# Antibody variants against the biotin carboxyl carrier protein

One lysine, set between two methionines, distinguishes this site: it carries the biotin in the biotin carboxyl carrier protein of acetyl-CoA carboxylase. A gammaproteobacterial form of this protein was the target for an antibody Fv. Every structure and binding outcome below came from computation rather than experiment.

Target sequence: MDIKKINRLIKLVKKTKITELEISNKDESIRINYLNNKYLTNNLNYNLYNKKNTEYKKEKKTKELTGHKIRSPMVGTFYITPNPTSKPFITIGQKINIGDTLCIIEAMKIMNHIESDKSGIIKSILIKNGQPVEFNEPLIIIE

Starting design: VH: QVQLVQSGAEVKKPGASVKVSCKAFGYTFTNYSYHWVRQAPGQGLEWVGWINVYYGIANYAQKFQGRVTMTRDTSISTAYMELSRLRSDDTAVYYCARRTEGSWAFGIWGQGTMVTVSS VL: DIQMTQSPSSVSASVGDRVTIACRASESINNRLNWYQQRPGKAPQLLIYAADKLQSGVPSRFSGSGSGTDFTLTINSLQPEDFATYYCQQTKQWPFTFGGGTKLEIK

Predicted starting complex, target first:
Amino acid sequence: MDIKKINRLIKLVKKTKITELEISNKDESIRINYLNNKYLTNNLNYNLYNKKNTEYKKEKKTKELTGHKIRSPMVGTFYITPNPTSKPFITIGQKINIGDTLCIIEAMKIMNHIESDKSGIIKSILIKNGQPVEFNEPLIIIE
Amino acid sequence: QVQLVQSGAEVKKPGASVKVSCKAFGYTFTNYSYHWVRQAPGQGLEWVGWINVYYGIANYAQKFQGRVTMTRDTSISTAYMELSRLRSDDTAVYYCARRTEGSWAFGIWGQGTMVTVSS
Amino acid sequence: DIQMTQSPSSVSASVGDRVTIACRASESINNRLNWYQQRPGKAPQLLIYAADKLQSGVPSRFSGSGSGTDFTLTINSLQPEDFATYYCQQTKQWPFTFGGGTKLEIK
């Protein structure tokens, strides 16, 4: 599970919005296992940390997302709603037409309404409301 | 030249407050966000929060909620961080930093302000 | 919060060596990973942003790689000025968090 600490972190949803993983498995030792680890920095197999819990597997799946990506035109903050009390602009599975508003990117002085440049169905929303985004970052996938 | 210059070192007693300033030079102050990061002696870096200085709206790491206030004065291109009810474990160097043009990475840092909290 | 774990916590090396430093995120942060160098008594300085992009003015012996949860900073042919502490930082979501640091010392 957690490895010990992870358990604690995952259950501590309250403070976390996300800190679910901390260290994973110390028990079995630890940071071992990865090529990026010490094999390159020293020849001793020193307490390799590692962790290879099933949680790591899920990230590998995400790199295979396909579809038309709507990207951020600037560094800013992502909003999926027009204000804190409104319904989201879009939801997964929703049909979208060219020109429909998908989200807002707030940069310092500007609220940039991001409109779809393609018709299709919302497949994924990659950024959570209120979170930071950078130039050209994928925000939404449309099929 | 683009830089951030912070106010000088402070020594405070527990229970007091401290207000650190961060003045921007060489660019338009309101075009960027400003972040505060602290580093206790011999320790790593800890993000305290950030401020949108155009609107004056700040967001804080939960650990500091209720004790930290971030403000600015746009007429003198200066951001501020105030930390109240100081404890000895608030002893640290406090940095202000500005994001880079194309990312949230911190490309410009102030020189740091040492705040020492001791009885 | 996303936790960032760096390893090793310190490493000794000689001028001319190649060093790699690892950083692992507790959940996927895509490529939103930055590296900073901090010399003693100085503020941190940005080396790499977006996992693999060199900041202007940073020597090409520094390089970054990785995406998702596992990231690496590599320094080829260490120079005397490279002996410092290195921090990774995620900027995928609030709050921004840093790794615990890796101190690179001269052997």

Antibody residues are marked HC (heavy chain) or LC (light chain), and unmarked residues belong to the target. Numbering runs sequentially along each chain and follows no antibody scheme.

## Heavy-chain loops around Met108 and Val75

The first edit, HC N52E, replaced a CDR-H2 asparagine that hydrogen-bonded to the backbone of Met108. Its predicted effect was to leave binding about as it was. In a shifted pose, the glutamate rested against Met108 without that bond, so packing may have offset the loss. The edit was not kept.

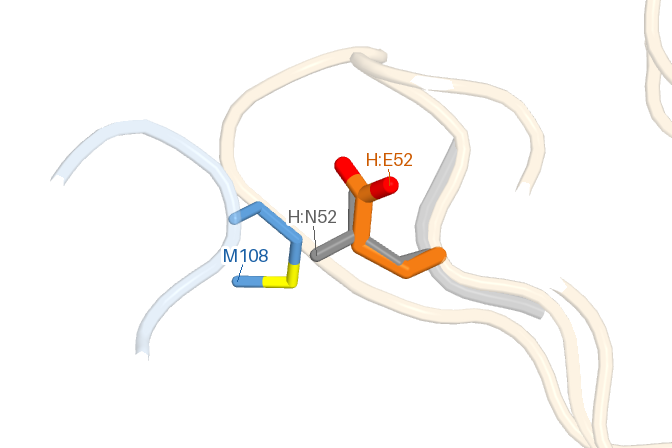
HC N52E beside Met108, with the old binder laid onto the new pose, the old side chain gray, the new one orange and the target residue blue. These views use one predicted model apiece and draw its polar contacts as dashes; some don't hold up in repeat predictions, and the text doesn't count them.

HC E101R reversed the charge of a CDR-H3 glutamate that only grazed Val75. Relative to the best design so far, this variant reduced predicted binding. It could not be placed reliably on the target. So faint a contact does not explain the loss, although a positive charge may be unwelcome here.

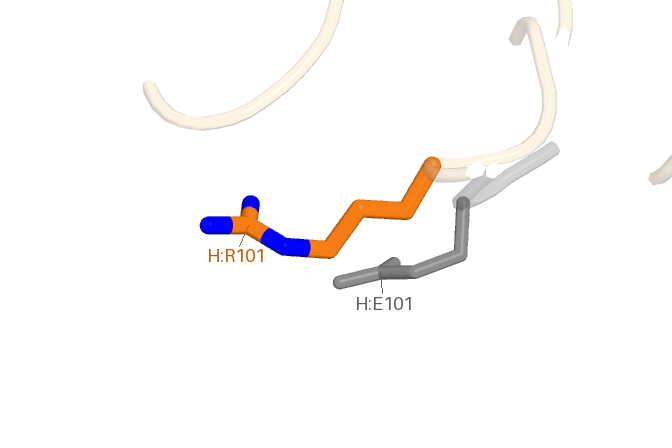
HC E101R laid onto the earlier pose, with no target residue near enough to be drawn.

Consider HC W50L with HC S103D. The CDR-H2 tryptophan had brushed Thr77 and Met108, and the CDR-H3 serine had brushed Val75 and Glu134. Computed affinity fell far below that of the best design so far, and no dependable pose emerged. The aspartate may have repelled Glu134, or the tryptophan may have supported neighbouring loops, but the two effects could not be separated.

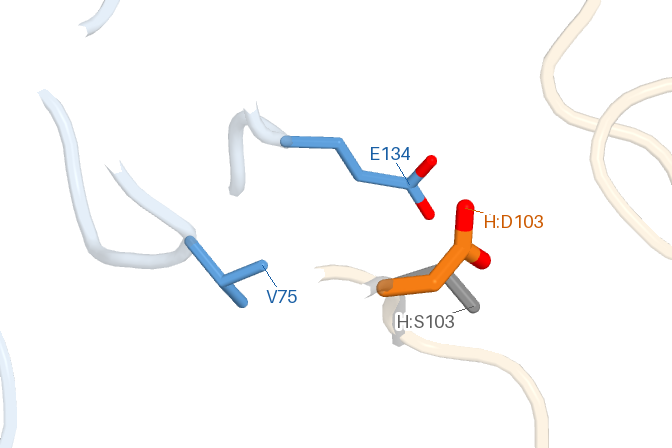
HC S103D laid onto the earlier pose, near Val75 and Glu134.

## CDR-H3 and the light chain along Gly130 to Glu137

HC W104F altered a CDR-H3 tryptophan that lay against Val75, Gly76, Pro132 and Glu134. It also hydrogen-bonded to the Val133 backbone and, through its own backbone, to Glu134. The edit was predicted to weaken binding greatly, and the pose became uncertain. Phenylalanine is smaller and lacks the indole NH, so an aromatic ring alone was probably insufficient.

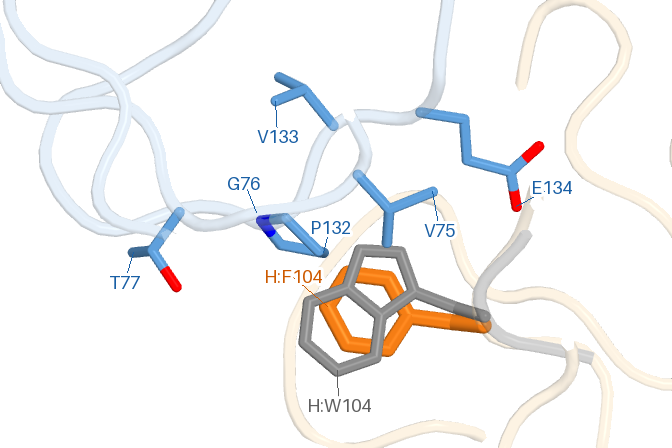
HC W104F laid onto the earlier pose, among Val75, Gly76, Pro132, Val133 and Glu134.

LC F96V shortened a CDR-L3 phenylalanine that rested on Pro132. This variant reduced modelled binding relative to the best design so far and had no well-defined placement. Aromatic rings pair well with proline, and valine probably could not reach as far.

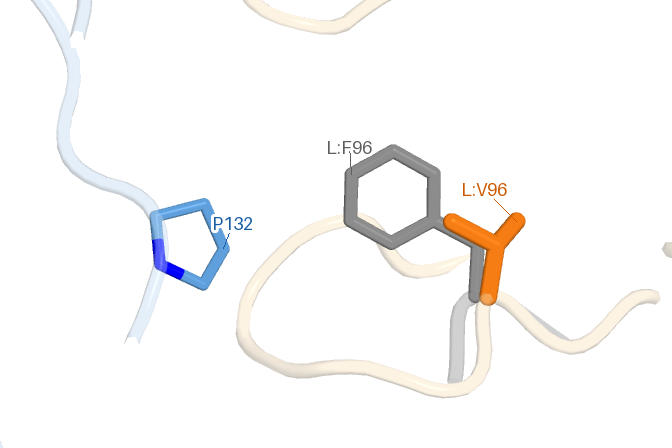
LC F96V laid onto the earlier pose, beside Pro132.

HC W104F was next paired with LC R32K, changing both the tryptophan between Val75 and Pro132 and a CDR-L1 arginine that formed salt bridges with Glu134 and Glu137. Against the best design so far, predicted affinity was lowered. No reliable pose was available to explain why the drop was smaller than with HC W104F alone, so it gave little ground for preferring lysine.

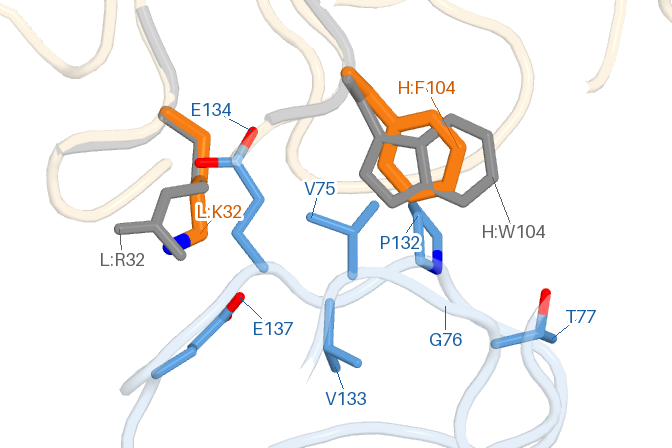
HC W104F and LC R32K laid onto the earlier pose, with target residues including Val75, Pro132, Glu134 and Glu137.

HC Y54H and LC W94Y came together. The CDR-H2 tyrosine had leaned on Lys109. The CDR-L3 tryptophan had covered Gln131 and Pro132, hydrogen-bonding to the Gly130 backbone and, through its own backbone, to Gln131. The pair was predicted to weaken binding, and the complex was left poorly defined. Both replacements have smaller rings, and either could have cost packing.

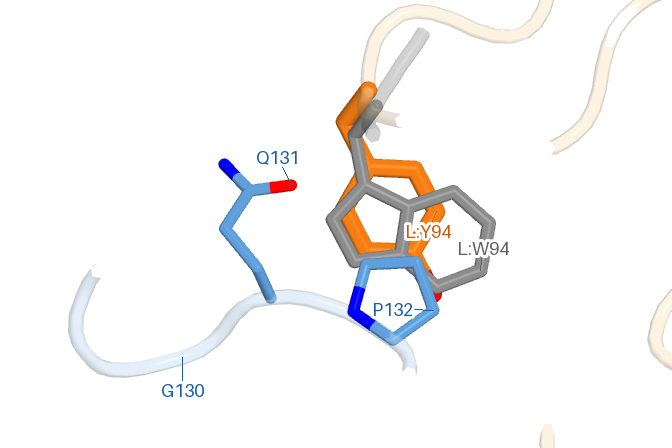
LC W94Y beside Gly130, Gln131 and Pro132.

LC W94E put a glutamate in place of that same tryptophan over Gly130, Gln131 and Pro132. Compared with the best design so far, still the starting one, the variant sharply reduced predicted binding. No trustworthy pose was found. Glutamate offers neither a broad ring nor a side-chain donor for a backbone carbonyl, and its charge probably suited this uncharged stretch poorly.

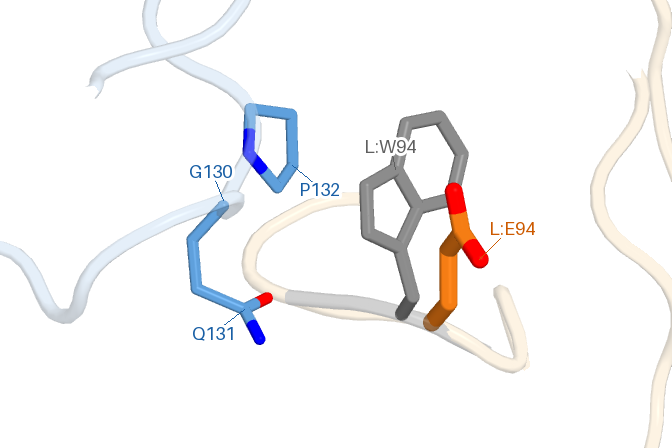
LC W94E laid onto the earlier pose, beside Gly130, Gln131 and Pro132.

## The rim near Met108, Lys109 and Glu134

Consider HC N31D with HC G102Y. The CDR-H1 asparagine had hydrogen-bonded to Lys109, while the CDR-H3 glycine had scarcely reached Val75 and Glu134. Relative to the best design so far, predicted affinity was raised, and both edits were carried forward. In a shifted pose, the aspartate formed a salt bridge with Lys109, and the tyrosine lay against Phe135, with a hydrogen bond between their backbones. Charge pairing, aromatic packing or both could account for the gain.

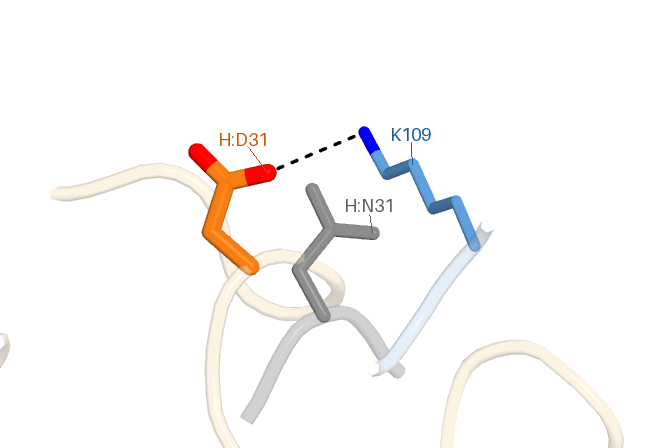
HC N31D beside Lys109.

HC S103G removed a serine side chain that now sat against Glu134. The edit left computed binding essentially unchanged and was not kept. The binder moved, leaving the glycine only marginally in touch with Val75 and Glu134, while LC Gln93 came against Gln131. That new contact may have compensated.

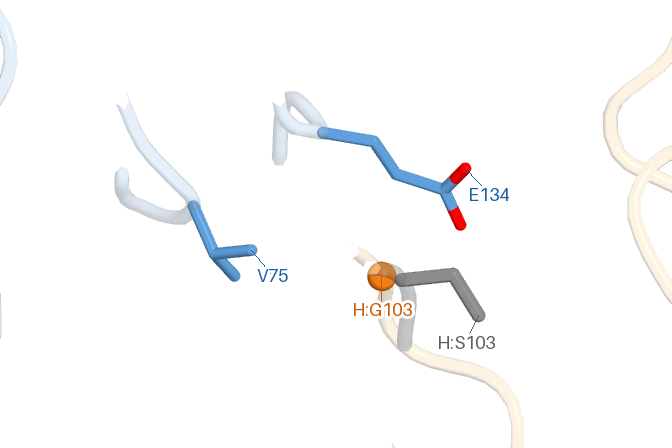
HC S103G near Val75 and Glu134, with the old binder laid onto the new pose.

HC S33I and LC K92F placed hydrophobic side chains where a CDR-H1 serine had grazed Met108 and a CDR-L3 lysine had grazed Pro132. The variant reduced predicted binding relative to the best design so far. In the altered pose, the isoleucine found no steady partner and the phenylalanine merely skimmed Gln131 and Pro132. HC Asn52 lost its hydrogen bond and packing with Met108, and HC Tyr55 lost its bond to the Lys109 backbone. Bulk at either position may have displaced CDR-H2.

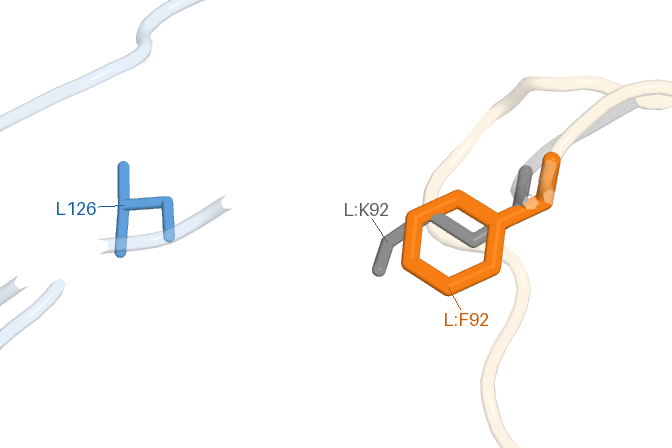
LC K92F, shown with Leu126 of the target.

## CDR-H3 over Val75 and Glu134

Consider HC R99I, at a CDR-H3 arginine that lay against Val75. Modelled affinity rose above that of the best design so far, and the edit was carried forward. The isoleucine kept the Val75 contact, and the pose adjusted so that HC Ser33 and HC Trp104 both pressed on Met108. The arginine had formed no salt bridge with the target, so a compact nonpolar residue probably suited this hydrophobic patch better.

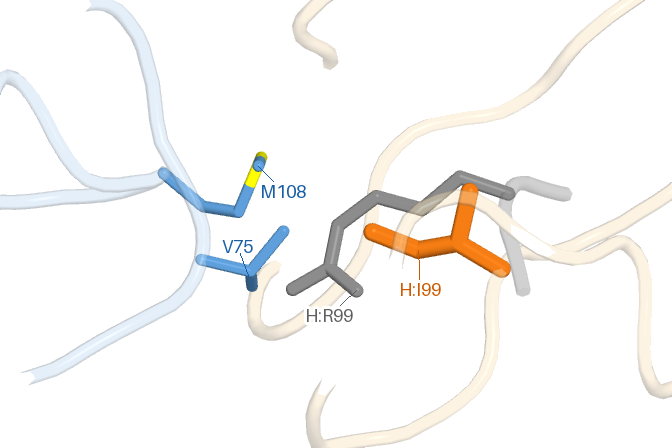
HC R99I beside Val75 and Met108.

HC D31T and HC S103D replaced the aspartate paired with Lys109 and the serine resting on Glu134. Their predicted effect was to weaken binding. The pose changed, the salt bridge disappeared, and the threonine only brushed Met108. The new aspartate lay against Glu134, putting two negative charges close together. Either electrostatic change could have been responsible.

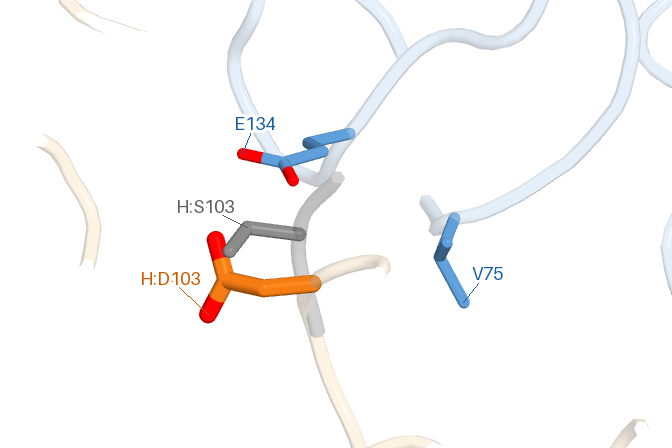
HC S103D beside Val75 and Glu134.

HC W104V and LC R32V replaced the tryptophan that now spanned Val75, Gly76, Met108, Pro132 and Glu134, and the arginine that bridged Glu134 and Glu137. Relative to the best design so far, the variant greatly reduced computed binding. It had no reliable pose. Valine can supply neither side-chain hydrogen bonds nor salt bridges, though the arginine's share of the loss was not isolated.

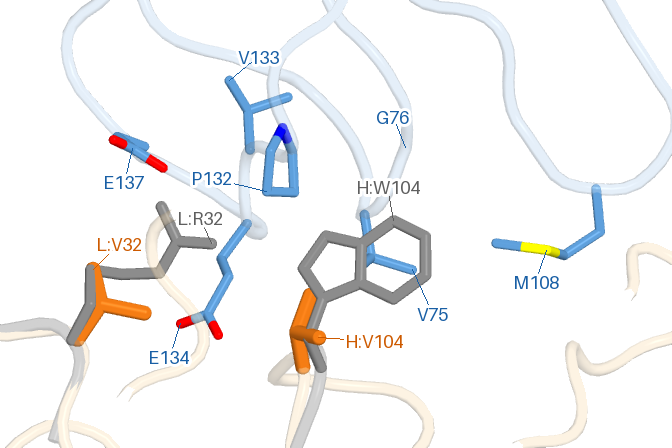
HC W104V and LC R32V laid onto the earlier pose, with target residues including Val75, Met108, Pro132, Glu134 and Glu137.

HC S103G was tried again, removing the serine against Glu134 from a design that now carried HC Ile99. Predicted affinity was lowered relative to the best design so far. The pose shifted and the glycine again only grazed Val75 and Glu134, this time with no contact gained elsewhere. Tolerance of glycine therefore seemed to depend on the surrounding loop.

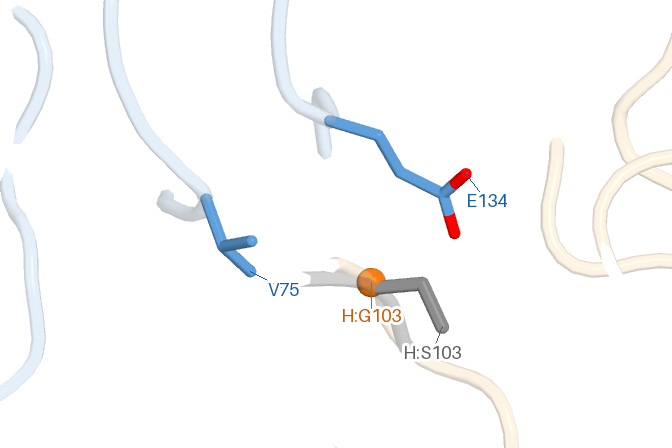
HC S103G beside Val75 and Glu134, with the old binder superimposed on the new pose.

## CDR-H2 beside Lys109

HC Y55T replaced a tyrosine that lay along Lys109 and hydrogen-bonded to its backbone. The edit was predicted to strengthen binding and was kept. In the new pose, the threonine made only glancing contact with Met108. These contacts do not explain the gain, although a smaller side chain may have let the binder settle better.

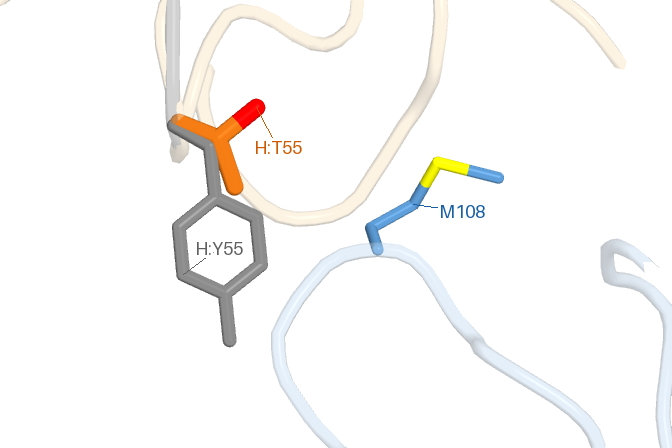
HC Y55T near Met108, with the old binder laid onto the new pose.

## The interface as a whole

The best design overall carried HC N31D, HC Y55T, HC R99I and HC G102Y. Its predicted binding was far better than that of the start, and its interface was modelled with confidence.

Final design: VH: QVQLVQSGAEVKKPGASVKVSCKAFGYTFTDYSYHWVRQAPGQGLEWVGWINVYTGIANYAQKFQGRVTMTRDTSISTAYMELSRLRSDDTAVYYCARITEYSWAFGIWGQGTMVTVSS VL: DIQMTQSPSSVSASVGDRVTIACRASESINNRLNWYQQRPGKAPQLLIYAADKLQSGVPSRFSGSGSGTDFTLTINSLQPEDFATYYCQQTKQWPFTFGGGTKLEIK

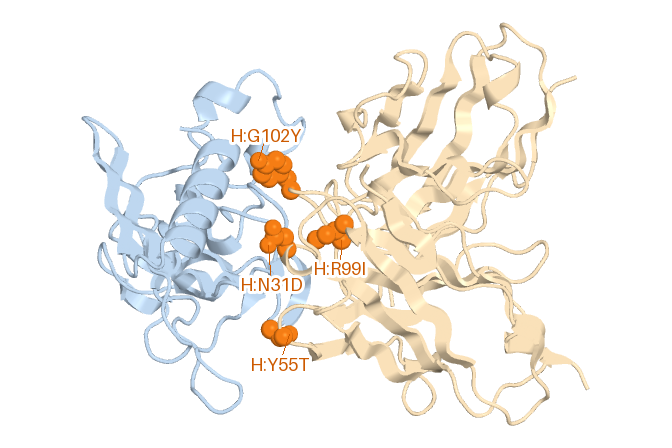
The whole final complex, with the target pale blue, the binder pale orange and the side chains that differ from the start as orange spheres.

The predictions favored an aromatic core around Pro132. HC Trp104 covered the surface between Val75, Met108 and Pro132 and hydrogen-bonded to the backbones of Gly76 and Val133. LC Trp94 engaged Gly130 to Pro132, and LC Phe96 added a further ring on the proline. Beside Val75, isoleucine was preferred to arginine at HC position 99.

Around this core, the favored design matched charges: HC Asp31 with Lys109, HC Glu101 with Lys11, and LC Arg32 with Glu134 and Glu137. HC Tyr102 lay on Phe135, though its benefit was never separated from that of HC Asp31. Small polar residues filled out the rim, with HC Ser33 and HC Asn52 at Met108, HC Thr30 joining HC Tyr54 at Lys109, and HC Ser103 and LC Thr91 at Glu134. Threonine was preferred to tyrosine at HC position 55.

The predictions argued against shrinking any of the three core aromatics, placing arginine at HC position 101, or using glycine at HC position 103 alongside HC Ile99. Less firmly, since the evidence came from paired edits, they also disfavored an acidic side chain next to Glu134 and added hydrophobic bulk at HC position 33 or LC position 92.